# Design review of a minibinder against a LigA domain protein

The target is an extradiol ring-cleavage dioxygenase LigAB LigA subunit domain-containing protein.

Target sequence: MSKLLELMRNLGSDAALAAEYAQDPEAVIRRAGLTGEERRAMLDRDYGAVQRLSGLADGAFATNHIIKAYE

Starting binder sequence: GYSKKEPVVFKVFPEKEEELEKEIEEKIEEVRKKYPVKAVMEKLSFLLDEEKPRNIVVTVEAKSPEAEEGYKKLLEALKKLKEKWEN

All structures and binding outcomes described here come from computation, and none has been measured.

1. The binder substitution Phe46→Leu is predicted to be deleterious. In the starting design, this loop phenylalanine lies among target Met8, Leu11, Tyr21, Met42, Tyr47, Thr63 and Asn64, and its backbone hydrogen-bonds to that of target Ala62. With leucine, the model cannot place the binder reliably, so there are no new contacts to compare. The smaller side chain probably makes a poor replacement for a broad ring on this largely hydrophobic surface. The starting design remains the incumbent.

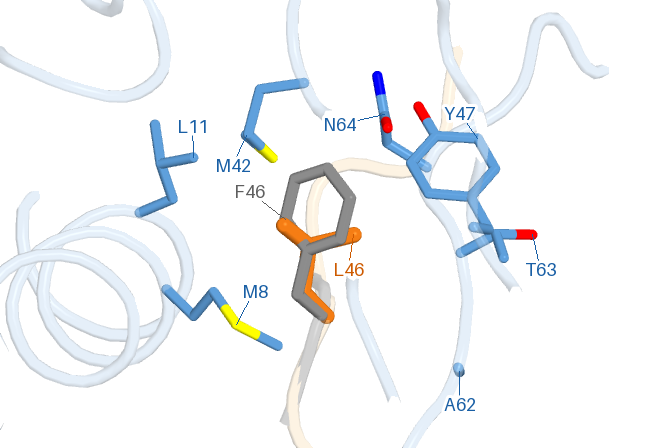
Binder Phe46→Leu, with the old side chain in gray, the new one in orange, and target residues including Met8, Leu11, Met42 and Tyr47 in blue. In every panel, a dashed line is a polar contact in that particular model; some don't hold up in repeat predictions, and the text doesn't count them.

2. Glu42→Leu, in the binder's second strand, is predicted to be neutral. Glutamate touches target Ile66, while leucine also reaches Ala22 and His65. Nearby, however, binder Leu44 loses target Ala22, and binder Phe46 loses target Tyr21 and Thr63. The gains and losses may cancel, and the substitution is not kept.

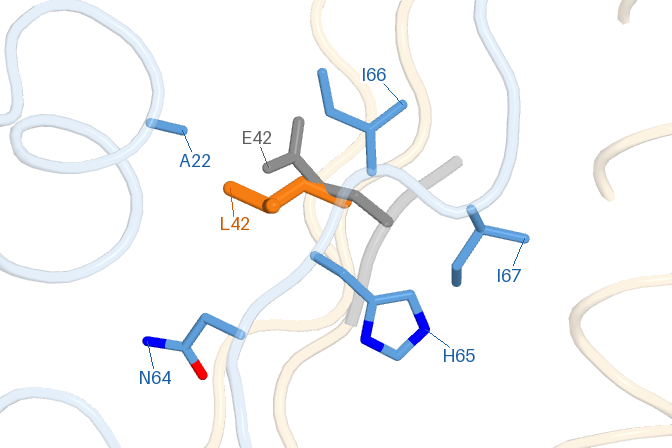
Binder Glu42→Leu beside target Ala22, His65 and Ile66.

3. Predicted affinity is essentially unchanged by Ala39→Ile, also in the second strand. Either residue rests against target Tyr70 and forms a main-chain hydrogen bond with it. That bond needs no particular side chain, and the added bulk finds no new partner, which may explain the indifference. Alanine stays.

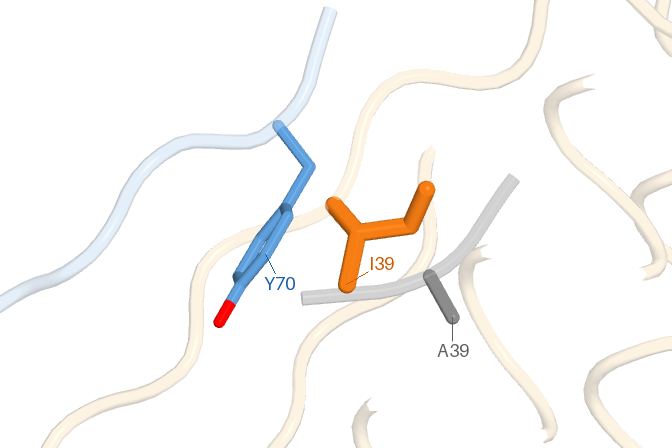
Binder Ala39→Ile beside target Tyr70.

4. Leu44→Pro, in the binder loop after the second strand, is favored by the calculation. Leucine contacts target Ala18, Tyr21, Ala22 and Asn64, whereas proline sits against Leu11 and Tyr21. Binder Ser45 gains a hydrogen bond to the target Met8 backbone, and binder Phe46 trades target Leu11 for Val50. Because proline restricts backbone rotation, it may hold the loop in a shape that suits the target. This variant becomes the incumbent.

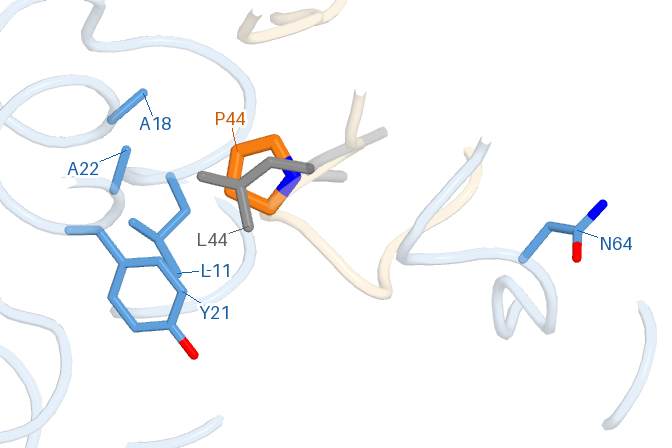
Binder Leu44→Pro with target Leu11, Ala18, Tyr21, Ala22 and Asn64.

5. With Pro7→Val in its first strand, the binder is less likely to bind, by the model. Both residues touch target Ala19 and Gln23, so the local contacts do not explain the result. Farther away, binder Ser45 loses target Met8 and Leu11, and binder Asn55 loses its backbone bond to target Gly12. Proline may help position the binder as a whole, and it is retained.

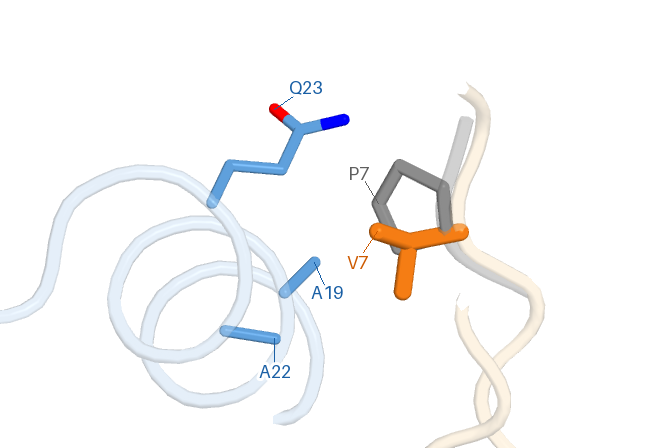
Binder Pro7→Val near target Ala19, Ala22 and Gln23.

6. Predicted affinity decreases with Glu42→Arg. The incumbent's glutamate only grazes the target, while arginine hydrogen-bonds to the target Ala22 backbone and lies against Ile66. However, binder Pro44 loses target Leu11 and Tyr21, and binder Ser45 loses its bond to target Met8. Accommodating the long, positive side chain seems to unsettle the adjoining loop, and the incumbent stands.

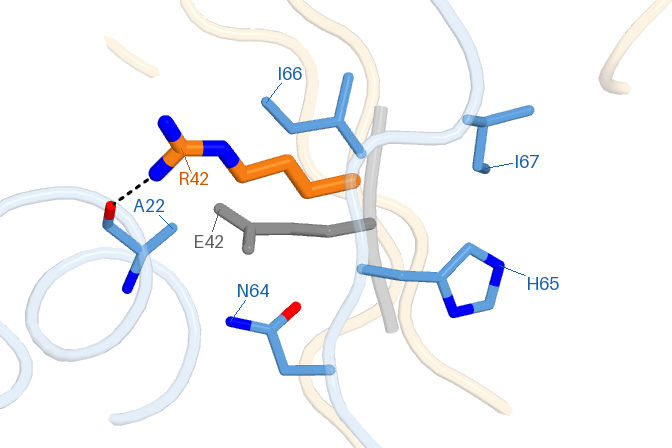
Binder Glu42→Arg near target Ala22 and Ile66.

7. Glu42→Asp is predicted to be tolerated, without benefit. The shorter acid forms a salt bridge with target Arg45 and touches Ile67, but binder Asn55 loses hydrogen bonds to the target backbone at Gly12 and Asp14. Salt bridges must compete with water and often yield little, so an even trade is plausible. The substitution is not adopted.

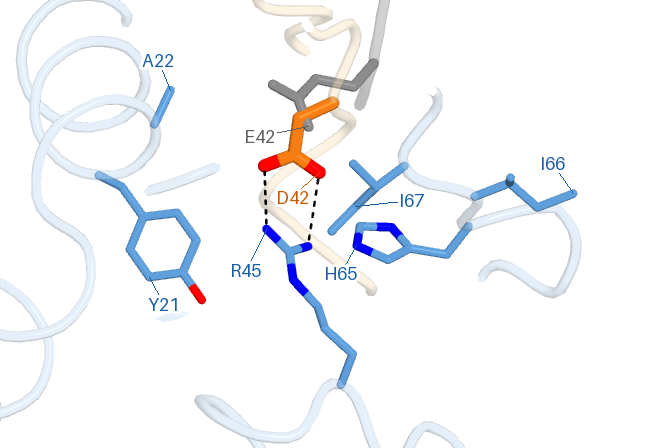
Binder Glu42→Asp with target Arg45, Ile66 and Ile67.

8. In the binder's first helix, Glu29→Lys leaves predicted affinity about the same. Glutamate lies against target Tyr70, which lysine only brushes. Reversing the charge and loosening this contact cost little, suggesting that the acid itself is dispensable here. The incumbent is unchanged.

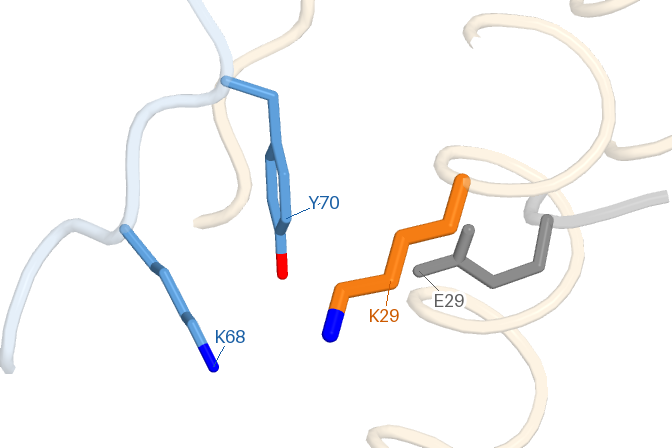
Binder Glu29→Lys near target Lys68 and Tyr70.

9. The calculation is indifferent to Glu21→Asp, in the same helix. Neither the incumbent's glutamate nor the aspartate holds a consistent contact with the target, and the charge is conserved. Contacts shift elsewhere, including a new backbone bond between binder Lys43 and target Ile66, with no evident net effect. Glutamate is kept.

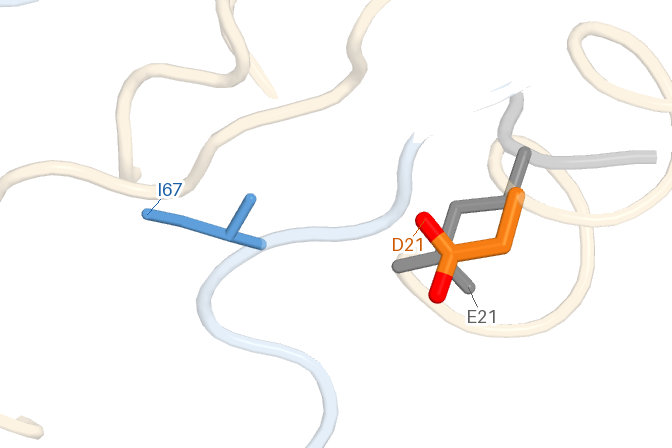
Binder Glu21→Asp with target Ile67.

10. Lys11→Val, in the first strand, is predicted to be damaging. Lysine hydrogen-bonds to the backbone of target Ser13, whereas the short, nonpolar valine makes no lasting contact. Binder Pro44 also loses target Tyr21, and binder Ser45 loses target Met8 and Leu11. A long hydrogen-bond donor may help seat this side of the binder, and lysine stays.

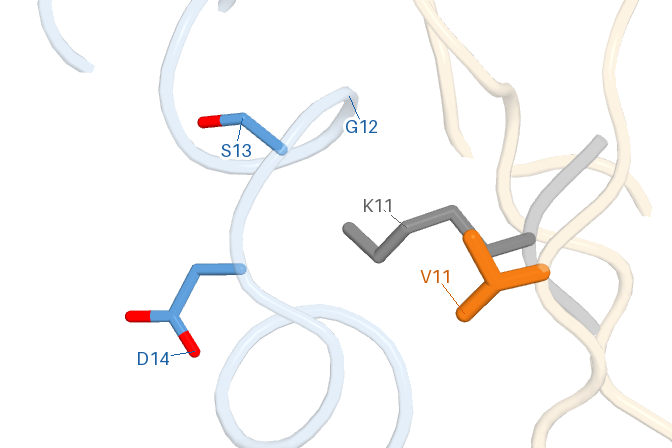
Binder Lys11→Val near target Gly12, Ser13 and Asp14.

11. Together, Ile28→Leu in the first helix and Thr59→Val in the third strand are predicted to be neutral. Leucine preserves the contact with target Tyr70, and valine, like threonine, only skims target Ala22. Binder Val40 and Glu42 gain contact with target Ile66, while binder Glu25 loses target Lys68 and Tyr70. Both substitutions roughly conserve size, which may explain the tolerance, but their separate effects are unknown. Neither is kept.

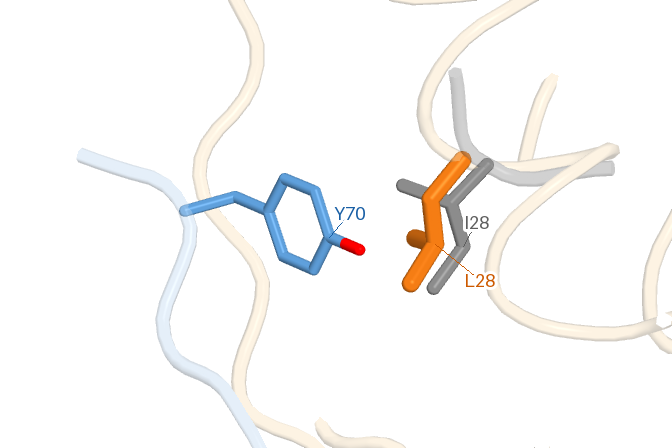
Binder Ile28→Leu beside target Tyr70.

12. The pair Glu42→Gln and Leu48→Asn is predicted to be advantageous. Glutamine settles against target Ala22 and Ile66, which glutamate scarcely reaches. In the binder loop, asparagine keeps leucine's backbone bond to target Ala60, gives up contact with Ala62 and adds a hydrogen bond to the Gly59 backbone. Uncharged amides may suit these sites, although the gain cannot be assigned to either alone. Both enter the incumbent.

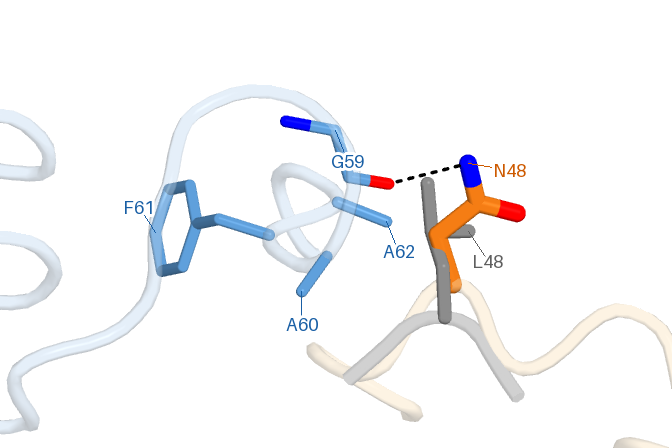
Binder Leu48→Asn with target Gly59, Ala60, Phe61 and Ala62.

13. Predicted affinity increases with Ser45→Asp in the loop. Serine by now makes only marginal contact with target Met8, Leu11, Gly12 and Ala62, whereas aspartate hydrogen-bonds through its backbone to target His65. Binder Lys11 and Gln42 gain bonds to the target backbone at Gly12 and Ala22, respectively. These contacts show no direct role for the carboxylate, so the benefit may come from a reseated loop. Aspartate is carried forward.

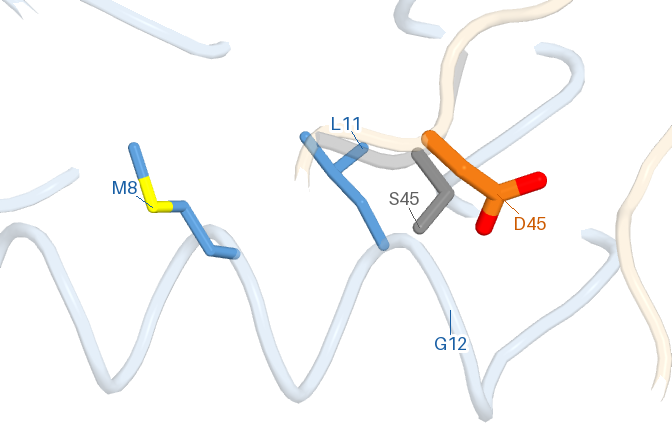
Binder Ser45→Asp near target Met8, Leu11 and Gly12.

14. Glu25→Met combined with Thr59→Ala is strongly disfavored by the calculation. From the binder helix, glutamate forms a salt bridge with target Lys68 and a hydrogen bond with Tyr70. Methionine makes neither and simply leans on Lys68. Binder Glu29 also loses contact with target Tyr70, and binder Arg32 loses its bond to that residue's backbone. Binder position 59 hardly reaches target Gln23 in either form, so the lost glutamate is the likelier cause, though it is not tested alone. Both substitutions are discarded.

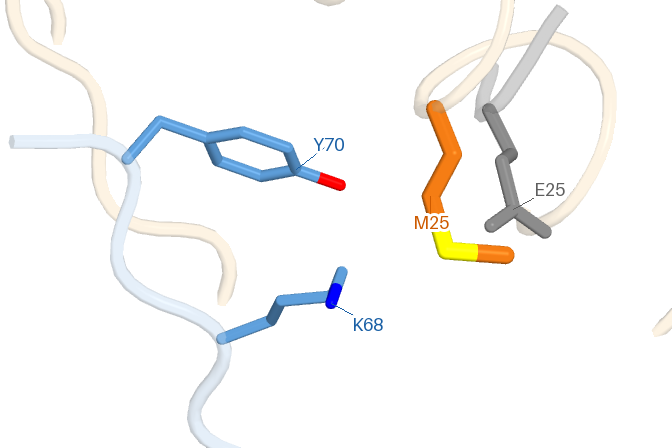
Binder Glu25→Met beside target Lys68 and Tyr70.

15. Asn55→Pro, in the third strand, is predicted to be beneficial. Asparagine hydrogen-bonds to the target backbone at Leu11 and Gly12 and touches Ala18, while proline merely rests against Gly12. Elsewhere, binder Lys11 gains a bond to the target Ser13 backbone, and binder Lys43 and Asp45 gain contact with target His65 and Met8, respectively. A stiffer backbone and a close fit against glycine may outweigh the lost hydrogen bonds. This variant takes over as the incumbent.

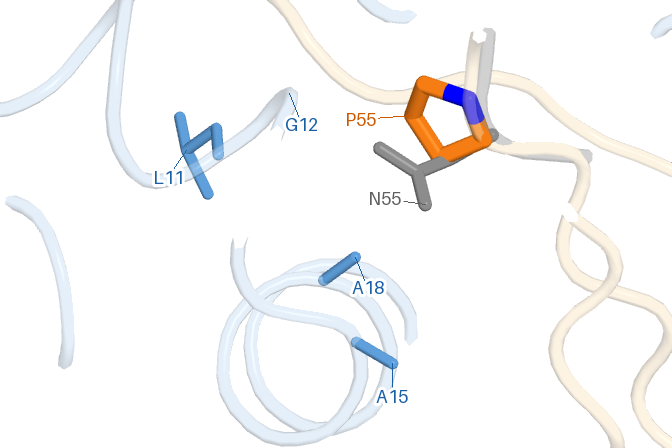
Binder Asn55→Pro with target Leu11, Gly12, Ala15 and Ala18.

16. When Phe46→Leu is applied to this incumbent, predicted affinity decreases sharply. Phenylalanine now contacts target Leu11, Gly12 and Ala62. Leucine keeps Gly12 and Ala62, including the backbone bond to the latter, but loses Leu11, and binder Asp45 loses target Met8. Taken with the first variant, this suggests that the ring's size and shape matter in both arrangements of the loop. Phenylalanine stays.

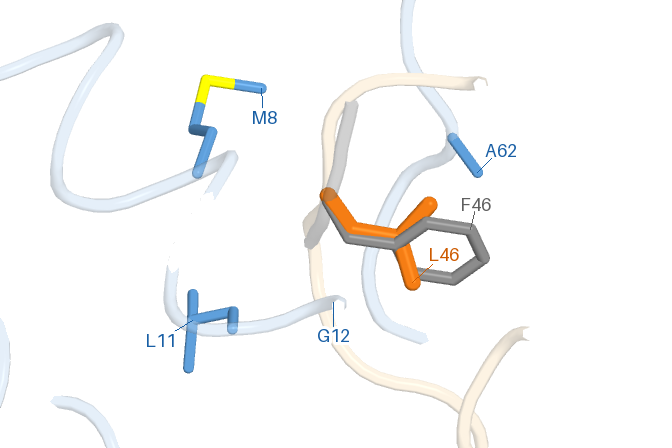
Binder Phe46→Leu with target Met8, Leu11, Gly12 and Ala62.

17. Glu29→Trp makes the design far less likely to bind, by the model. Glutamate touches target Tyr70, but tryptophan finds no stable partner. Along the same helix, binder Glu21 and Glu25 lose packing against target Ile67 and Lys68, respectively. Since lysine is tolerated here in an earlier background, the bulky ring is a more plausible cause than the loss of negative charge. The incumbent holds.

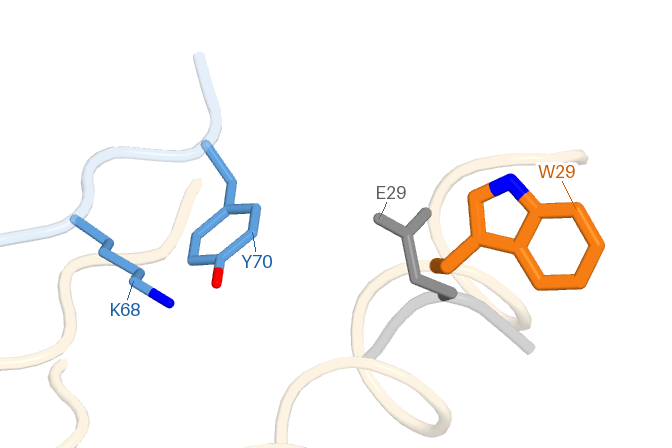
Binder Glu29→Trp near target Lys68 and Tyr70.

18. Lys5→Glu, in the first strand, is predicted to be highly deleterious. Lysine has only a glancing contact with target Gln23, while glutamate hydrogen-bonds to it, and no other contact changes. The contacts therefore do not explain the result, although a longer-range effect of reversing the charge is possible. Lysine is retained.

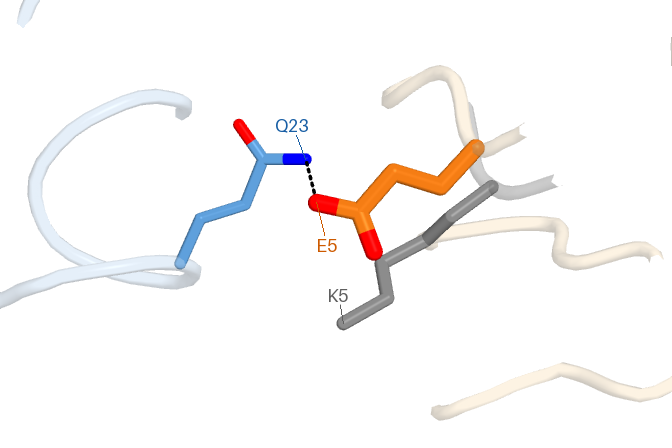
Binder Lys5→Glu beside target Gln23.

The best design overall is variant 15, which carries Glu42→Gln, Leu44→Pro, Ser45→Asp, Leu48→Asn and Asn55→Pro. The calculation strongly favors it over the starting design and models its interface with confidence.

Final binder sequence: GYSKKEPVVFKVFPEKEEELEKEIEEKIEEVRKKYPVKAVMQKPDFLNDEEKPRPIVVTVEAKSPEAEEGYKKLLEALKKLKEKWEN

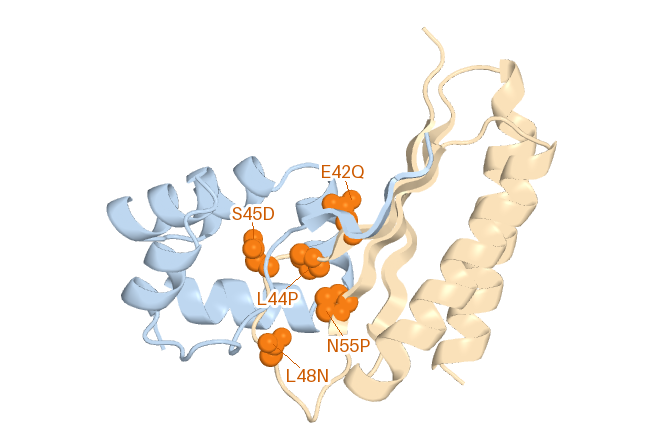
The final complex, with the target in pale blue, the binder in pale orange, and side chains that differ from the start as orange spheres.

The predictions favor a binder that pairs with the target's C-terminal strand. Binder Ala39, Met41 and Lys43 supply backbone hydrogen bonds along target His65 to Tyr70, while binder Glu25, Ile28, Glu29 and Arg32 gather around target Tyr70. On this binder helix, the results support an acid at 25 to meet target Lys68 and a branched hydrophobic residue at 28.

In the binder loop, the predictions favor proline at 44, aspartate at 45 and phenylalanine at 46. In the final model, Asp45 occupies much of the site that Phe46 holds at the start, hydrogen-bonding to target Tyr21, Tyr47 and the Asn64 backbone. Binder Leu47 lies against target Met8, Arg9 and Leu56. On either side, binder Gln42 and Asn48 are favored as a pair. Facing the target helices, the preferred binder residues are prolines at 7 and 55 and lysines at 5 and 11, the latter reaching the backbone of target Gly12 and Ser13.

The binder changes to avoid, by these predictions, are leucine at 46, tryptophan at 29, glutamate at 5 and the combination of methionine at 25 with alanine at 59, followed by arginine at 42 and valine at 7 or 11. A new local hydrogen bond is an unreliable guide on this target, so each substitution is best judged together with its effects on the rest of the modelled interface.